Changes to a minibinder against a DUF4847 protein

The target is the DUF4847 domain-containing protein from Bacteroides coprosuis.

Target sequence: MKRLLNYIPLFLIVAALTSCNDTDDVSAIFTKENKKMTLIFEDRGKETKPFDVWEGNEELKKKSIELRDKEGNYTFTFDGLEEDGWISGNFEGKIVNTKLYGTWSADGKSNAMSIKVNRTDGPRETDPLAIEFFNSFPNIYKYVGDTRSISLYYKFGQIKHRYIGFINIGKKK

Starting binder sequence: PPPPTREELRELLRRLYRDYKARMRAAGFSDSDALFLVRVDFSALRRRYPDAELTDDDIEAVQ

The two are predicted to dock like this:
């Protein structure tokens, strides 16, 4: 361990070397299990950290985390058919109050991806994290990850360094 | 210098997880957020050092 730490700075090596070099099958990454959001992160090349959508408001942050931790919240299912490393299909899920339905596609060779929200049901979101998710989700343009965890990068103009983290929460119904 | 061994990478992942837990707790987040981050690092290390032959058992052992 000491020898490894002397050669590899903990945060710089892992963060700087995380590239879109994913060898897992794109269908296995997206379609086998339901996905639940962890947080929205900023990745500025040298360090990744949670995006502070709350602007330092600890009471709002605590509320957002309580809402996120409720069963069924921030949970999404992706379905699709793969051909030649490309997959497209439908997604559905729920943030806190708003259900989203739409289409998605991903290229397993380039990790490029696109999401189109076709329909929403339920009340508008009022929680800051939920609002950020709602606004960012249609702007996802690439994925990084494997069958255990996925980072979905989104863009707003020149800003391309934020991503939504997802983990698996069991097989699809 | 020679490439890291499987055991060295597993110990690096343990230290990363411990550090992520401390940072997430201090920021008002949870251990599950730290687990997500160390799993991202696991995937990157597996791709960077394929000869170490990291498997799912190695990331499970970190937890």
């Amino acid at each position: 361990m000491k020898r490894l730490l002397n050669y590899i700075p903990l945060f710089l090596i892992v963060a700087a070397l995380t590239s879109c070099n994913d060898t897992d099958d794109v269908s296995a990454i997206f379609t086998k299990e339901n996905k639940k959001m962890t947080l929205i992160f900023e990745d500025r090349g040298k360090e990744t950290k949670p995006f502070d959508v709350w602007e330092g408001n600890e009471e709002l942050k605590k509320k957002s985390i309580e809402l996120r931790d409720k069963e069924g919240n921030y949970t999404f299912t992706f379905d699709g058919l793969e051909e030649d490393g490309w997959i497209s299909g439908n997604f559905e899920g729920k943030i806190v109050n708003t259900k989203l339905y739409g289409t998605w596609s991903a290229d397993g060779k380039s990790n490029a991806m696109s999401i189109k929200v076709n329909r929403t049901d339920g009340p508008r979101e009022t929680d800051p994290l939920a609002i950020e998710f709602f606004n960012s989700f249609p702007n996802i343009y690439k994925y990084v990850g494997d069958t255990r965890s996925i980072s979905l990068y989104y863009k707003f103009g020149q800003i391309k360094h934020r991503y939504i983290g997802f983990i698996n929460i069991g097989k699809k119904k | 210098p020679p490439p890291p061994t499987r055991e060295e990478l597993r110990e690096l992942l343990r230290r990363l997880y411990r550090d992520y837990k401390a940072r997430m707790r201090a920021a008002g987040f949870s251990d599950s957020d730290a687990l997500f981050l160390v799993r991202v690092d696991f995937s990157a290390l597996r791709r960077r050092y394929p000869d170490a032959e990291l498997t799912d058992d190695d990331i499970e052992a970190v937890q």

Every structure and outcome here comes from computed models of the complex, not from measurement.

In round 1, S30P renders the binder neither more nor less potent in predicted binding. Serine in this binder loop hydrogen-bonds to target R68, whereas proline rests against target I65. The new nonpolar contact may offset the lost bond. The starting design remains the parent sequence, on which changes are made until one improves it.

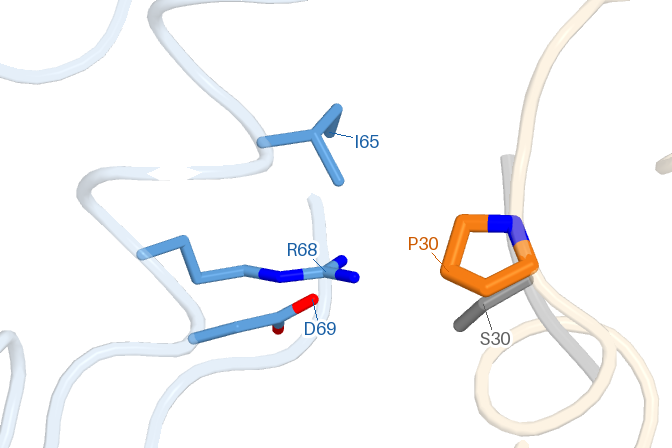
S30P is shown with target I65, R68 and D69, with the old side chain in gray, the new one in orange and target residues in blue. Each close-up shows one of several predicted models, with close polar atoms joined by dashes; the discussion ignores those that don't recur across predictions.

With A22R in place in round 2, predicted binding is about the same as for the parent sequence. Neither residue at this position in the binder's first helix keeps hold of the target, so the added charge presumably finds no partner there.

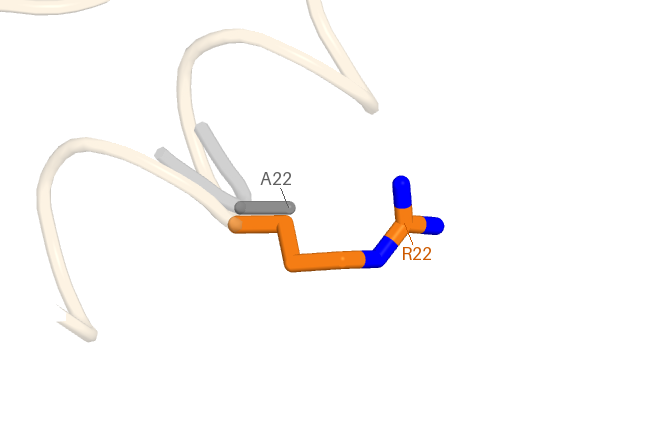
A22R is shown, with no target residue near enough to draw.

With D41P in round 3, predicted binding falls sharply. The aspartate, in the binder's second helix, lies against target V14, but the variant cannot be placed reliably on the target. Proline lacks the backbone NH that helical hydrogen bonding needs, so it probably distorts the helix.

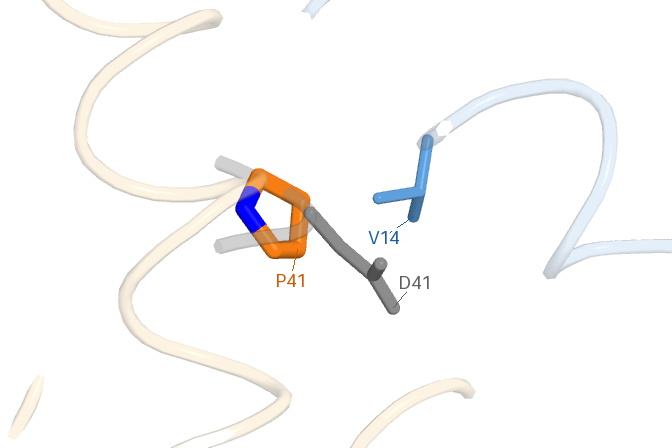
D41P is shown with target V14.

In round 4, D19I and D56W together leave the binder's predicted potency about where it was. Position 19, in the first helix, has no lasting target contact either way. In the third helix, D56 forms a salt bridge with target R148; tryptophan gives up that charge pairing and lies against target D146 and R148. The first helix also loses contact with target M1 and F11. Neither change is kept.

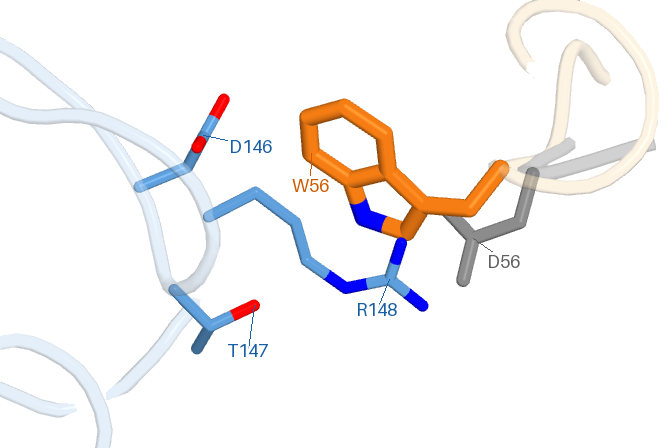
D56W is shown with target D146, T147 and R148.

With F42Y and R47K in place in round 5, predicted binding is stronger than for the parent sequence. Both sit in the second helix. Binder R47 leans on target N21, whereas K47 forms a salt bridge with target D22 and a hydrogen bond to the backbone of target G145. Binder Y42 grazes target D146, where phenylalanine has no regular contact. The lysine's polar partners offer a plausible explanation, but this round cannot separate the two changes. Both enter the parent sequence.

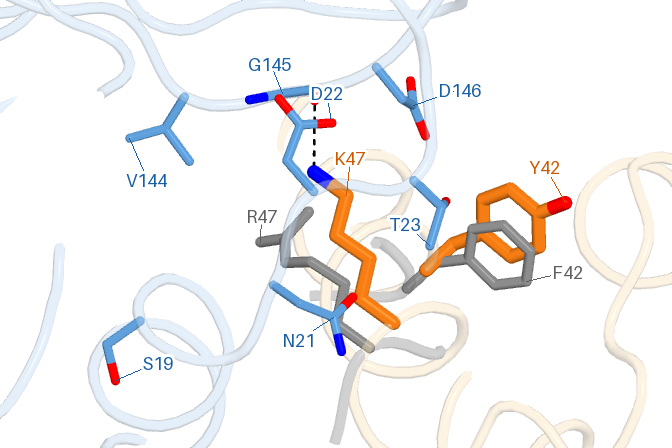
R47K and F42Y are shown with target residues including N21, D22, G145 and D146.

With S30P made on the new parent sequence in round 6, predicted binding stays level. The loop serine now only brushes target R68, and proline again meets target I65. In both backgrounds, that contact brings no net gain.

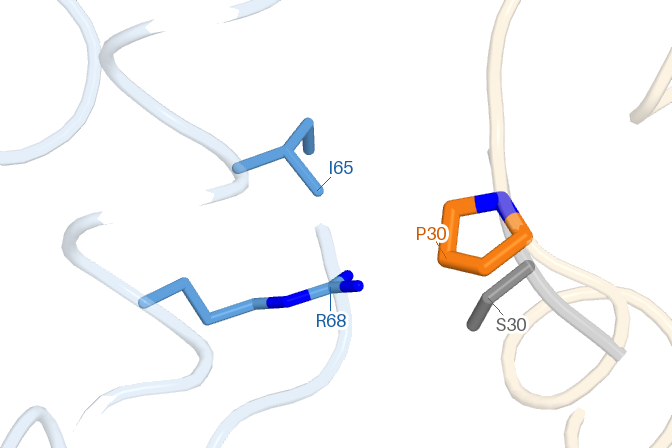
S30P is shown with target I65 and R68.

In round 7, D33E makes the binder no more or less potent in the prediction. This second-helix aspartate touches target L39 and forms a salt bridge with target R68. Glutamate, one carbon longer, loses the L39 contact but preserves the bridge, suggesting that charge matters more here than exact length. D33 stays.

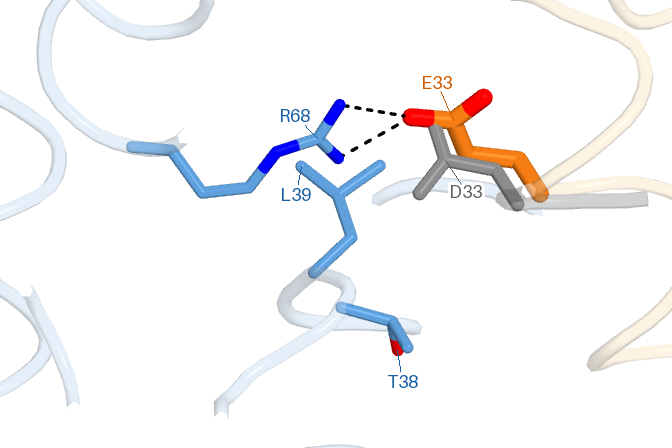
D33E is shown with target T38, L39 and R68.

With L37G in place in round 8, predicted binding is far weaker than for the parent sequence. The leucine, in the second helix, sits against the ring of target F41, and no dependable binding arrangement emerges without it. Glycine removes the hydrophobic side chain and also tends to loosen helices; either effect could be responsible.

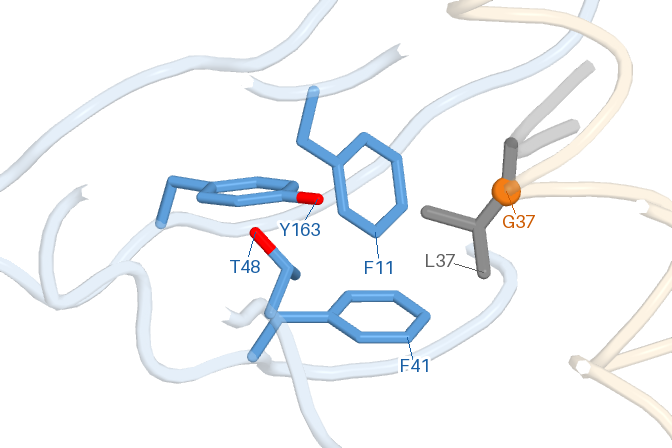
L37G is shown with target F11, F41, T48 and Y163.

With F36Y in round 9, modelled binding holds steady. Binder F36 reaches from the second helix onto the target's strands, meeting T38, F41, S149, Y163, G165 and nearby residues. Tyrosine retains much of this and hydrogen-bonds to target S151. The binder shifts, gaining hydrogen bonds elsewhere but losing, among other contacts, the salt bridge from its D56 to target R148. Gains and losses seem to cancel, and F36 stays.

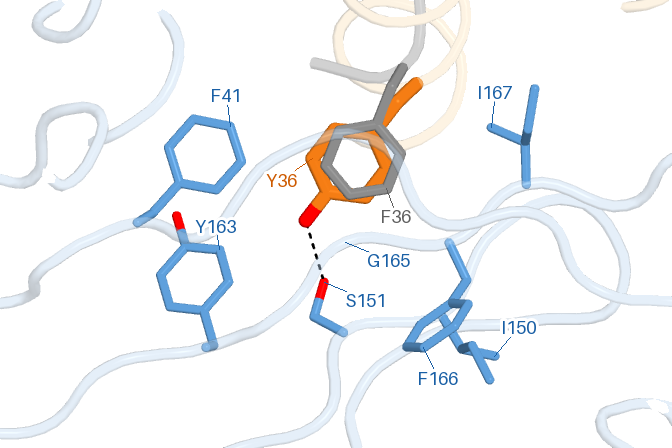
F36Y is shown with target residues including F41, S151, Y163, G165 and I167.

In round 10, D56G leaves predicted potency essentially unchanged. Glycine gives up the third helix's salt bridge to target R148, and binder K47 loses its bond to target G145, while binder S30 regains one to target R68. The aspartate's bridge thus appears dispensable, but with nothing gained, the change is dropped.

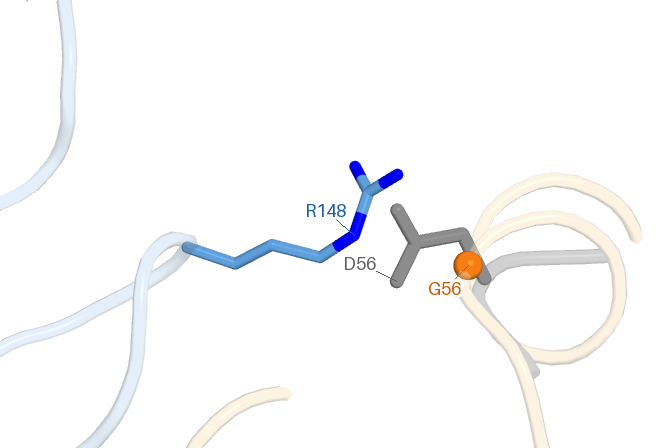
D56G is shown with target R148.

With A27Y in place in round 11, binding is predicted to be weaker than for the parent sequence. This first-helix position keeps its backbone hydrogen bond to target K61, and tyrosine adds a hydrogen bond to target E47 and contacts with target K49 and P50. However, binder K47 loses its bond to target G145. The bulky ring may subtly disturb the fit elsewhere, so added contacts need not mean a better interface.

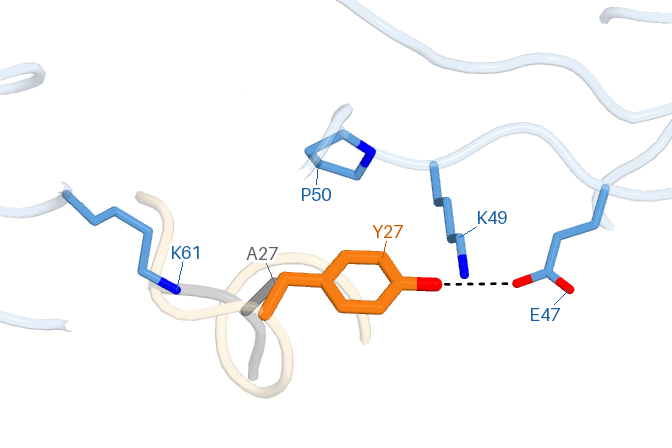
A27Y is shown with target E47, K49, P50 and K61.

With D56E in round 12, predicted binding rises. Glutamate keeps the salt bridge to target R148 and also lies against that residue. Since glycine and tryptophan (the latter alongside D19I) bring no gain here, a reasonable inference is that the benefit needs both negative charge and extra reach. E56 joins the parent sequence.

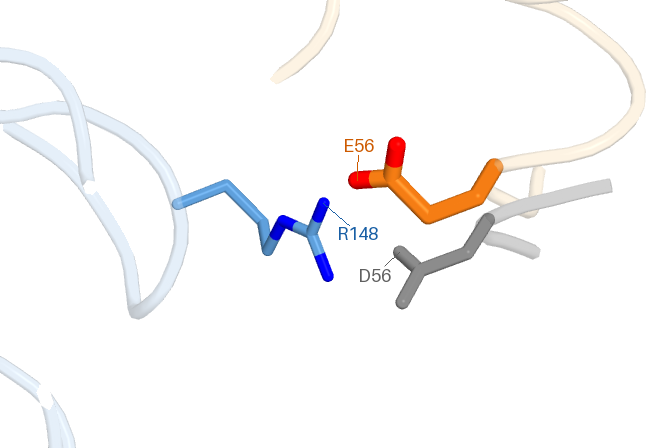
D56E is shown with target R148.

In round 13, F36I and R39Q together render the binder far less potent in predicted binding. In the parent's second helix, F36 covers a broad patch of the target's strands, and R39 sits near the similarly charged target R148. The variant has no trustworthy placement. Glutamine should ease that repulsion, so replacing the flat ring with branched isoleucine is the likelier cause, although neither change is tested alone.

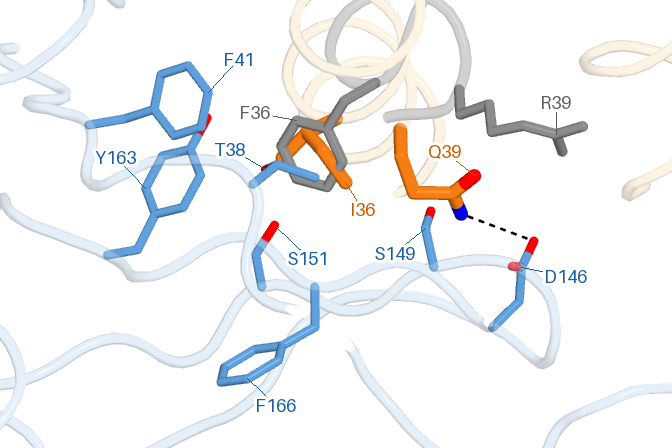
F36I and R39Q are shown with target residues including T38, F41, D146, S149 and Y163.

With D33Y in place in round 14, computed binding is much weaker than for the parent sequence. Tyrosine cannot replace the aspartate's salt bridge to target R68, and the binder's position becomes uncertain. As glutamate is tolerated, this site probably needs an acid, lacks room for a ring, or both.

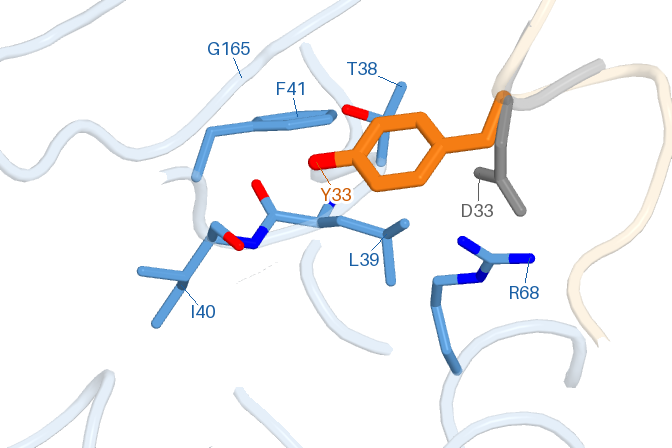
D33Y is laid onto the earlier design's pose, with target residues including T38, L39, F41 and R68.

With L45D in round 15, predicted binding drops steeply. The second-helix leucine only skims target L17, and aspartate holds no contact. Yet the binder shifts, separating its L16 from target L10 and its A44 from target L17. Leucine may mainly support the binder's own fold, which a charge among hydrophobic neighbours would upset.

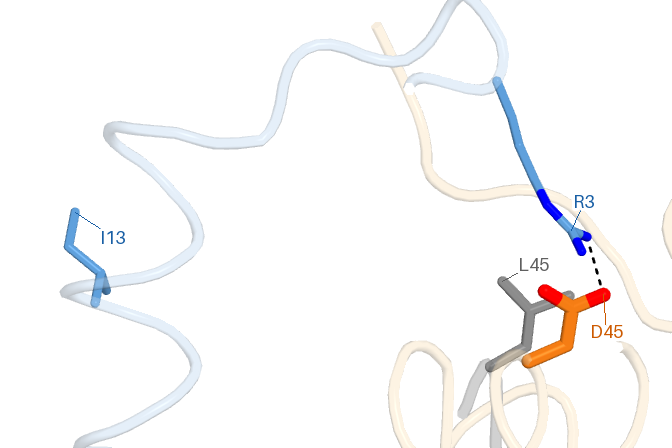
L45D is shown with target R3 and I13.

In round 16, P2Y and L16I make the binder less potent in the prediction. Position 2, in the binder's opening loop, does not engage the target either way, and both leucine and isoleucine at first-helix position 16 touch target L10. The contacts do not explain the loss, and neither change is kept.

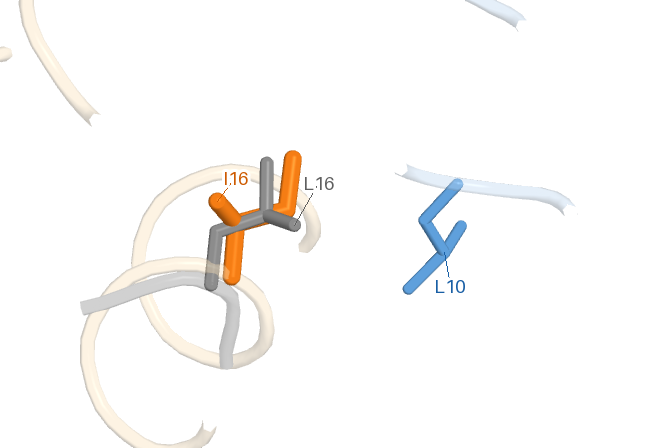
L16I is shown with target L10.

With S43I in place in round 17, predicted binding is stronger than for the parent sequence. The second-helix serine hydrogen-bonds to target D146; isoleucine instead lies across target G145 and D146. The binder shifts and its R39 gains a salt bridge to target D146, although its E56 now approaches that same negative charge and contacts with target L10, L17 and I167 lapse. Glycine leaves backbone exposed, so a larger nonpolar side chain may cover it well while freeing the target aspartate for the arginine. I43 enters the parent sequence.

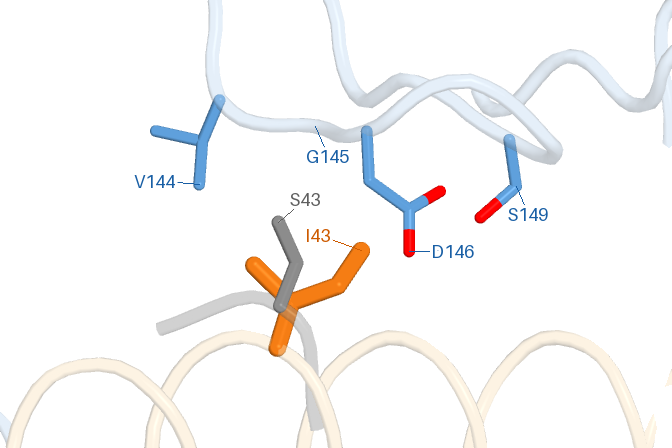
S43I is shown with target V144, G145, D146 and S149.

With Y49F in round 18, predicted binding stays level. This binder loop tyrosine makes only glancing contact with target Y7, which phenylalanine loses, while binder F36 recovers its contact with target I167. The hydroxyl seems to matter little, and Y49 stays.

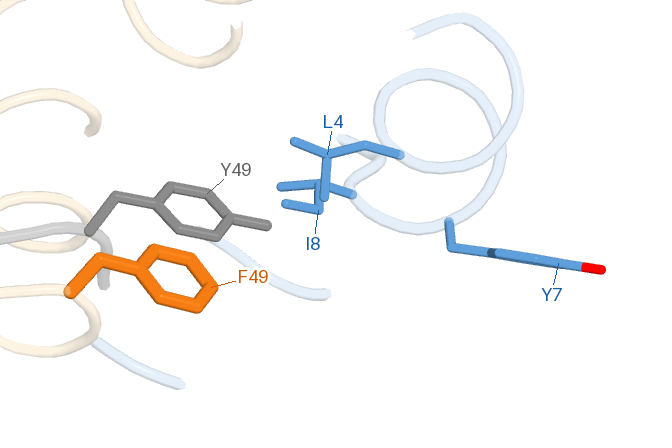
Y49F is shown with target L4, Y7 and I8.

In round 19, K47R renders the binder neither more nor less potent in predicted binding. In the current parent sequence, this second-helix lysine no longer has a persistent target partner. Arginine touches target A16 and hydrogen-bonds to the backbone of target G145, without net benefit. Either basic residue appears acceptable in this background, and K47 stays.

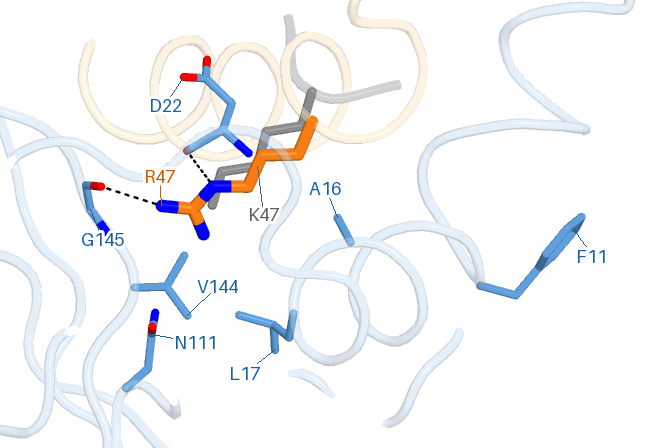
K47R is shown with target residues including A16, L17, D22 and G145.

The best design carries F42Y, S43I, R47K and D56E. It is predicted to bind far better than the starting design, with a confidently modelled interface.

Final binder sequence: PPPPTREELRELLRRLYRDYKARMRAAGFSDSDALFLVRVDYIALRKRYPDAELTEDDIEAVQ

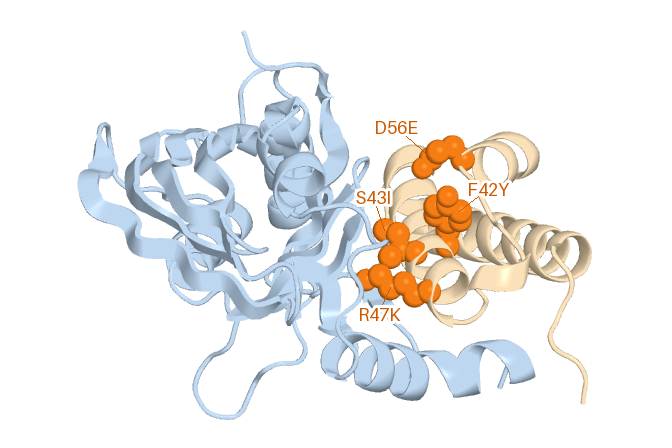
The whole final complex is shown with the target in pale blue, the binder in pale orange and side chains that differ from the start as orange spheres.

The predictions favor a binder that lays its second helix against the target's strands, with an aromatic ring at position 36 over target T38, F41 and G165, and leucine at 37 beside target F41. Binder F29, never varied, adds a broad contact with target L39, P50, W54, K61 and I65. Around these, the predictions favor an acid at binder position 33 for target R68, glutamate at 56 for target R148, and isoleucine at 43 over target G145 and D146, with binder R39 pairing with that aspartate. Binder positions 22, 30, 47 and 49 tolerate the alternatives tried.

They disfavor proline at 41, glycine at 37 and aspartate at 45, all of which may undermine the second helix or its packing, as well as bulky tyrosine at 27 or 33. The pairs F36I with R39Q and P2Y with L16I are also expected to weaken binding.